Interviewer: The target is a peptidase M15C domain-containing protein from Ligilactobacillus.

Target sequence: MPGEWSRSEGLHRYDFLRCFRLLNSEIGNDHLRYIHVLHVGFDNQVHEGELVVNKDIADDVLEIFKELYESEYQIEKVRLIDEYDADDEASMSDNNSSAFNFRFISHTTKISKHGMGMAVDINTLYNPYVKTVDGELSIEPANAADYVDWSKDFSHKIGHDDLCYKLFTEHGFEWGGDWTHSKDYQHFEK

Starting nanobody, numbered sequentially along the chain: QVQLQESGGGLVQSGGSLRLSCAASRNDFRLYLTGWYRQAPGNQRELVASIRVTGKTNYVDSVKGRFTISRDIAENTVYLQMNSLNPEDTAVYYCKGTRNINNKLYDYWGKGTQVTVSS

Designer: The structures are modelled, and every effect on binding is a prediction from how a model rates the interface, with nothing measured.

Interviewer: The first design is F29→A, in the binder's CDR1, where the phenylalanine has no stable contact with the target. What happens?

Designer: It is expected to help, and this design becomes the parent. A29 makes no stable contact either, but binder R30 gains a hydrogen bond to the target's E70 backbone, and binder Y32 settles against E67 and S71. A few contacts disappear, including binder L31's with target E72. Removing the ring may let the loop sit differently.

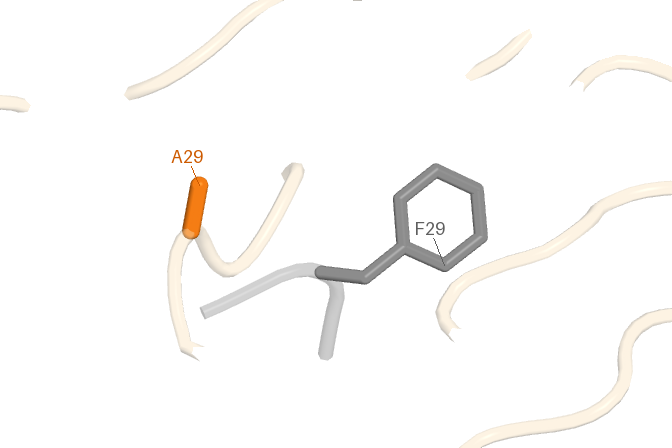
F29→A, with the old binder overlaid on the new pose, the old side chain gray and the new one orange; target residues, otherwise blue, are too distant to appear. Here and below, any dashes link polar atoms that lie close in one sampled model; only those that persist from model to model count as bonds in the text.

Interviewer: In CDR2, V53 rests against the target's E70. What about V53→I?

Designer: Little change is expected, so the parent stays. Isoleucine also reaches target E67, and binder R30 touches E72, without apparent benefit.

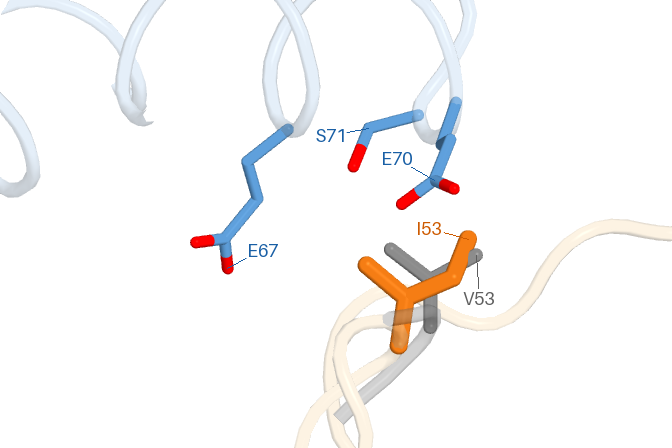
V53→I with target E67, E70 and S71.

Interviewer: L105 in CDR3 lies against target K166. How does L105→V fare?

Designer: That is expected to hurt badly. Valine keeps K166, adds target D161 and L163, and forms a backbone hydrogen bond with D161. However, binder N100 loses its hold on target E72 and Y73, and binder Y32 leaves S71. The shorter side chain seems to draw CDR3 into a less favorable position.

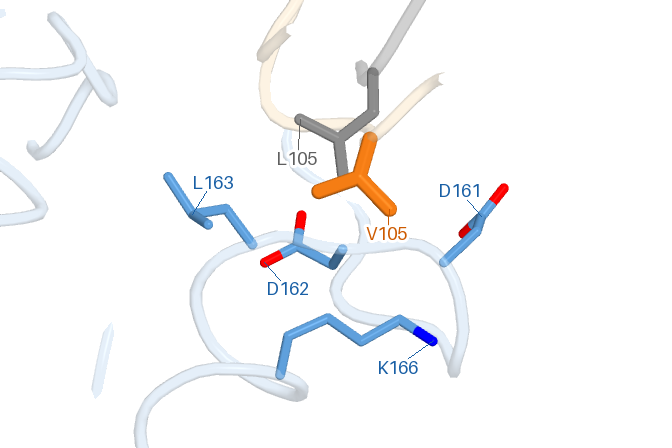
L105→V with target D161, D162, L163 and K166.

Interviewer: N103, also in CDR3, touches target Y73 and Q74 and hydrogen-bonds to the Q74 backbone. And N103→G?

Designer: I expect it to hurt a great deal. Glycine forms a backbone hydrogen bond with target L163 instead, and binder N100 again lets go of E72 and Y73. The asparagine probably anchors the loop along that stretch.

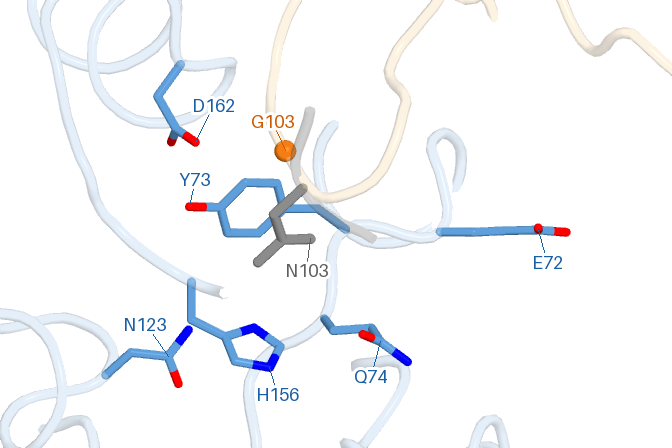
N103→G with target E72, Y73, Q74 and nearby residues.

Interviewer: R52 in CDR2 forms salt bridges with target E67 and E170. What does R52→H do?

Designer: It is expected to hurt severely, and the model cannot place the binder reliably. Histidine is shorter and mostly uncharged, so it probably cannot bridge the two glutamates.

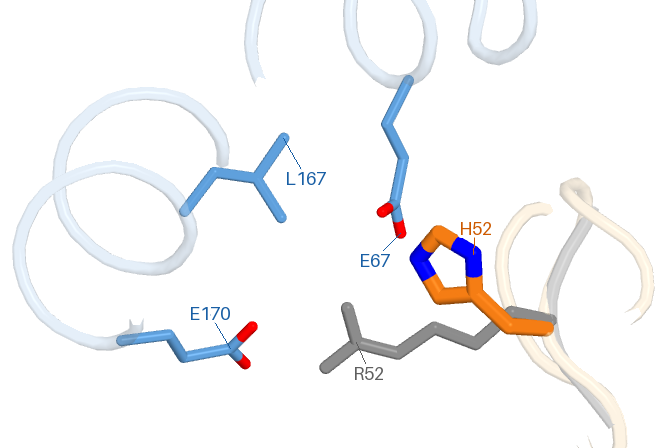
R52→H overlaid on the parent's pose, with target E67, L167 and E170.

Interviewer: Nearby, binder T54 sits against target E67. How about T54→G?

Designer: The prediction is essentially unchanged, and the parent stands. Glycine only grazes target E67 and E70, and binder Y32 loses contact with E67. The threonine side chain apparently contributes little.

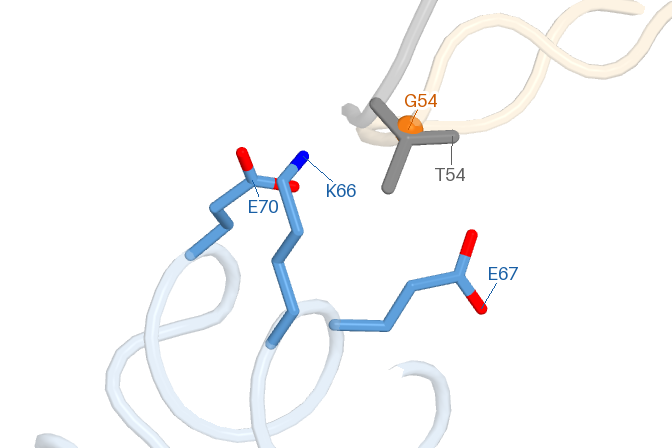
T54→G with target K66, E67 and E70.

Interviewer: Suppose R52→F puts an aromatic ring in place of the arginine bridging target E67 and E170?

Designer: That should hurt greatly. No dependable pose emerges, plausibly because the ring offers bulk but no charge to pair with the acids.

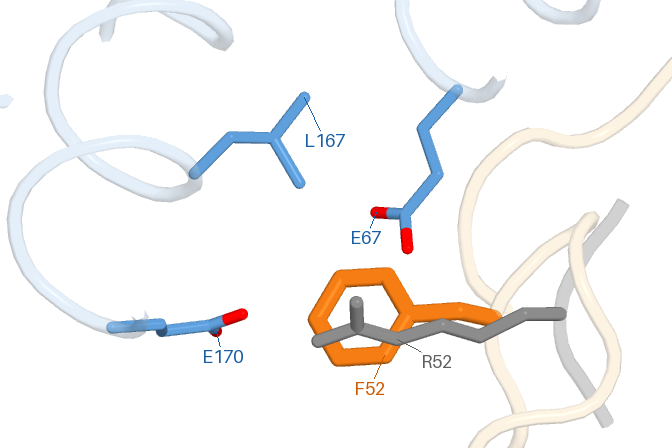
R52→F with target E67, L167 and E170.

Interviewer: Y32 in CDR1 contacts target E67, S71 and L163. What follows from Y32→F?

Designer: Removing just the hydroxyl is expected to hurt substantially. The ring keeps E67 and L163 but trades S71 for K166 and L167. In CDR3, N100 loses target E72 and Y73, and N102 loses its hydrogen bond to Q74. The hydroxyl may help position the ring, though no specific hydrogen bond accounts for this.

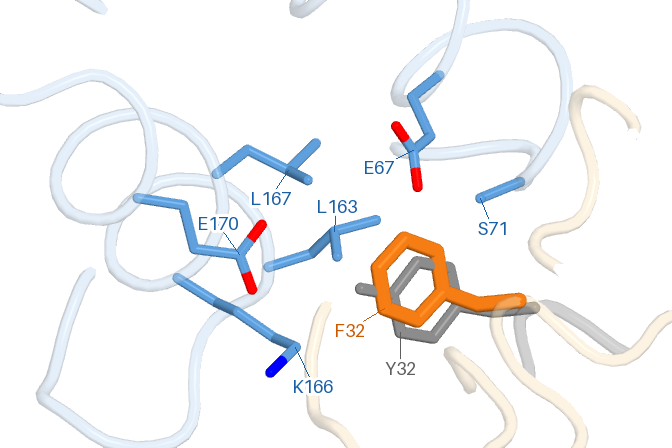
Y32→F with target E67, S71, L163, K166, L167 and E170.

Interviewer: R52→M swaps the partner of target E67 and E170 for another long, flexible side chain. How does it compare?

Designer: It too is expected to hurt sharply, leaving the pose uncertain. Length without positive charge seems insufficient.

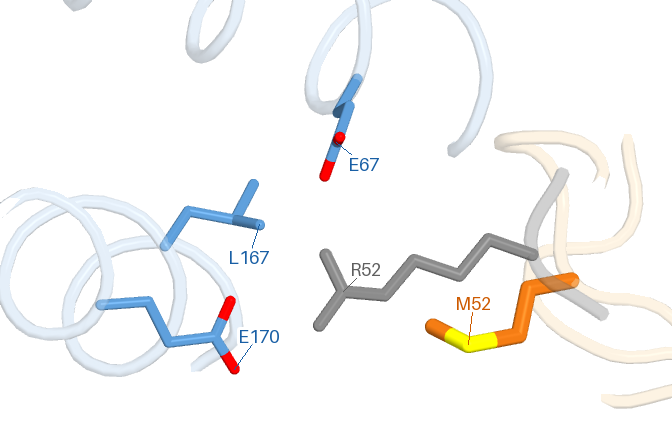
R52→M with target E67, L167 and E170.

Interviewer: And R52→G, removing the side chain that reaches those glutamates?

Designer: Again the replacement should hurt heavily, with no trustworthy placement. Since glycine has no side chain to clash, the missing salt bridges are the likelier explanation.

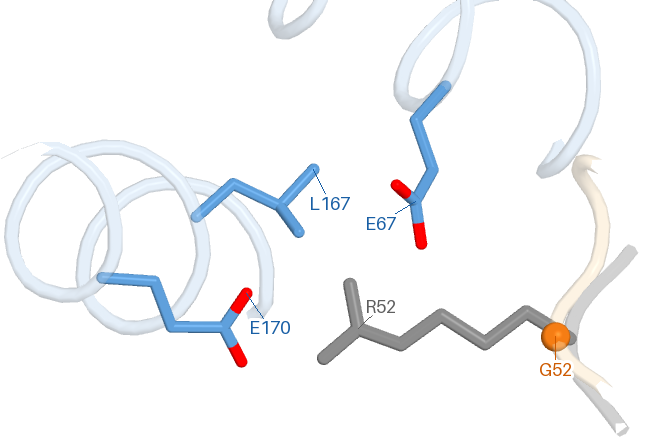
R52→G overlaid on the parent's pose, with target E67, L167 and E170.

Interviewer: What if Y32→R replaces the ring lying against target E67, S71 and L163?

Designer: I expect that to hurt badly, and the model settles on no convincing pose. Despite the nearby acids, this partly hydrophobic spot seems to prefer tyrosine's combination of ring and hydroxyl, which neither arginine nor phenylalanine supplies.

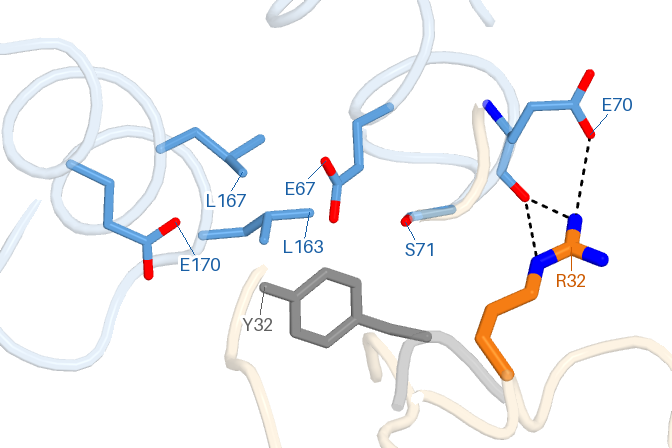
Y32→R with target E67, E70, S71, L163, L167 and E170.

Interviewer: Back to binder T54, which touches target E67. What comes of T54→I?

Designer: This is expected to help greatly, and it becomes the parent, with A29 retained. Isoleucine still touches E67, while salt bridges form between binder R30 and target E70, and between binder K56 and target E170. The larger nonpolar side chain may seat the binder so these charges pair, something neither threonine nor glycine achieves.

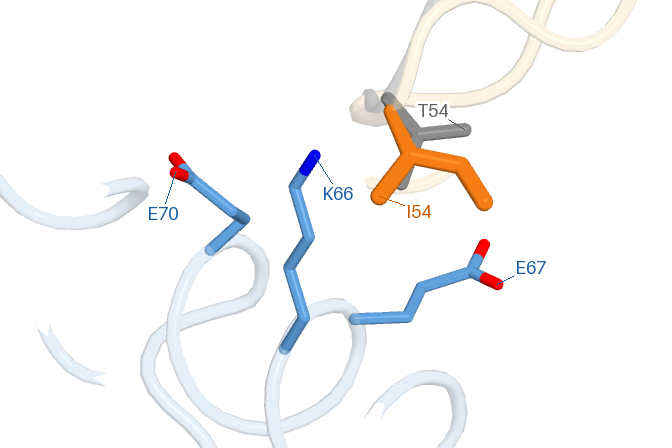
T54→I with target K66, E67 and E70.

Interviewer: In this parent, R52 still pairs with target E67 and E170. How does R52→H go here?

Designer: It is expected to hurt just as seriously, with the pose again unresolved. The added salt bridges apparently cannot substitute for the arginine's.

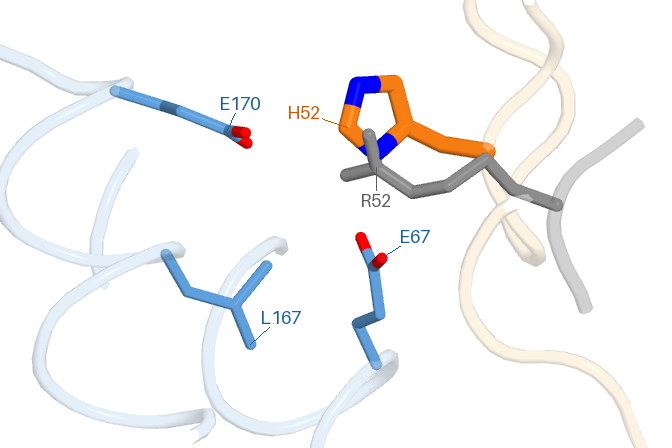
R52→H in the I54 parent, with target E67, L167 and E170.

Interviewer: And R52→F in the same parent, replacing that same link to E67 and E170?

Designer: The prediction is that it hurts markedly, giving no reliable pose. A neutral ring seems no better suited to the acidic pair than before.

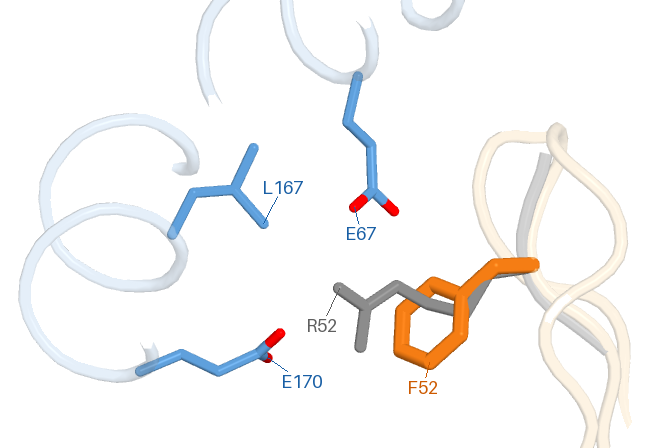
R52→F overlaid on the I54 parent's pose, with target E67, L167 and E170.

Interviewer: N102 in CDR3 hydrogen-bonds to target Q74. What about N102→D?

Designer: It is expected to make little difference, so the parent is kept. Aspartate preserves the hydrogen bond, presumably because glutamine can donate to either side chain.

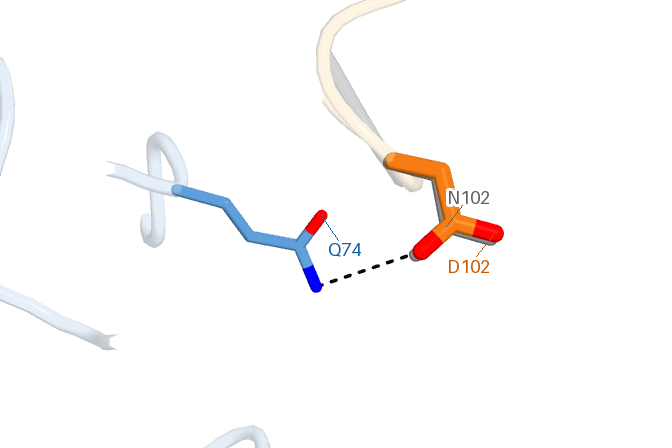
N102→D with target Q74.

Interviewer: Binder N100 hydrogen-bonds to the target's E72 backbone and leans on Y73. What does N100→D do?

Designer: Here the same swap is expected to hurt considerably. Aspartate keeps Y73 and binder I54 gains target E70, but the hydrogen bond disappears. Asparagine's amide probably donates to a backbone carbonyl, which aspartate cannot do, and a negative charge may sit poorly near these glutamates.

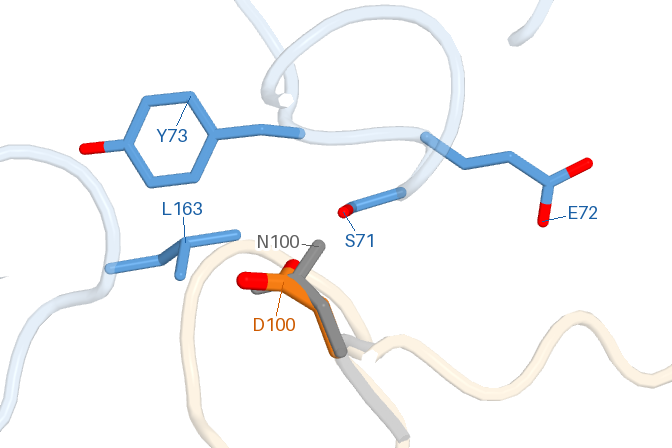
N100→D with target S71, E72, Y73 and L163.

Interviewer: Which design is best overall?

Designer: F29→A/T54→I, which is predicted to bind far better than the start, with a confidently modelled interface.

Its sequence is: QVQLQESGGGLVQSGGSLRLSCAASRNDARLYLTGWYRQAPGNQRELVASIRVIGKTNYVDSVKGRFTISRDIAENTVYLQMNSLNPEDTAVYYCKGTRNINNKLYDYWGKGTQVTVSS

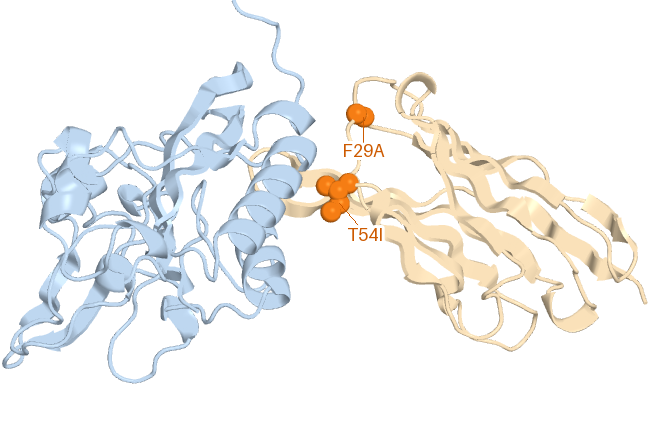
The whole final complex, with the target pale blue, the binder pale orange and the changed side chains as orange spheres.

Interviewer: What does this target want from a binder?

Designer: The predictions favor positive charges facing its helical glutamates, above all binder R52 between E67 and E170, supported by R30 at E70 and K56 at E170. Binder K104 also pairs with target D153. They favor tyrosine at binder position 32, against target E67, L163 and L167, along with isoleucine at 54 and alanine over phenylalanine at 29. In CDR3, they favor asparagines at 100 and 103, hydrogen-bonding to the target's E72 and Q74 backbone, and leucine at 105 against K166.

Binder position 53 tolerates isoleucine, and 102 tolerates aspartate. The changes to avoid are losing the arginine at 52, replacing the tyrosine at 32, making 100 acidic, and shortening 103 or 105. In these models, extra contacts do not make up for pulling CDR3 away from the target's E72 to Q74 stretch.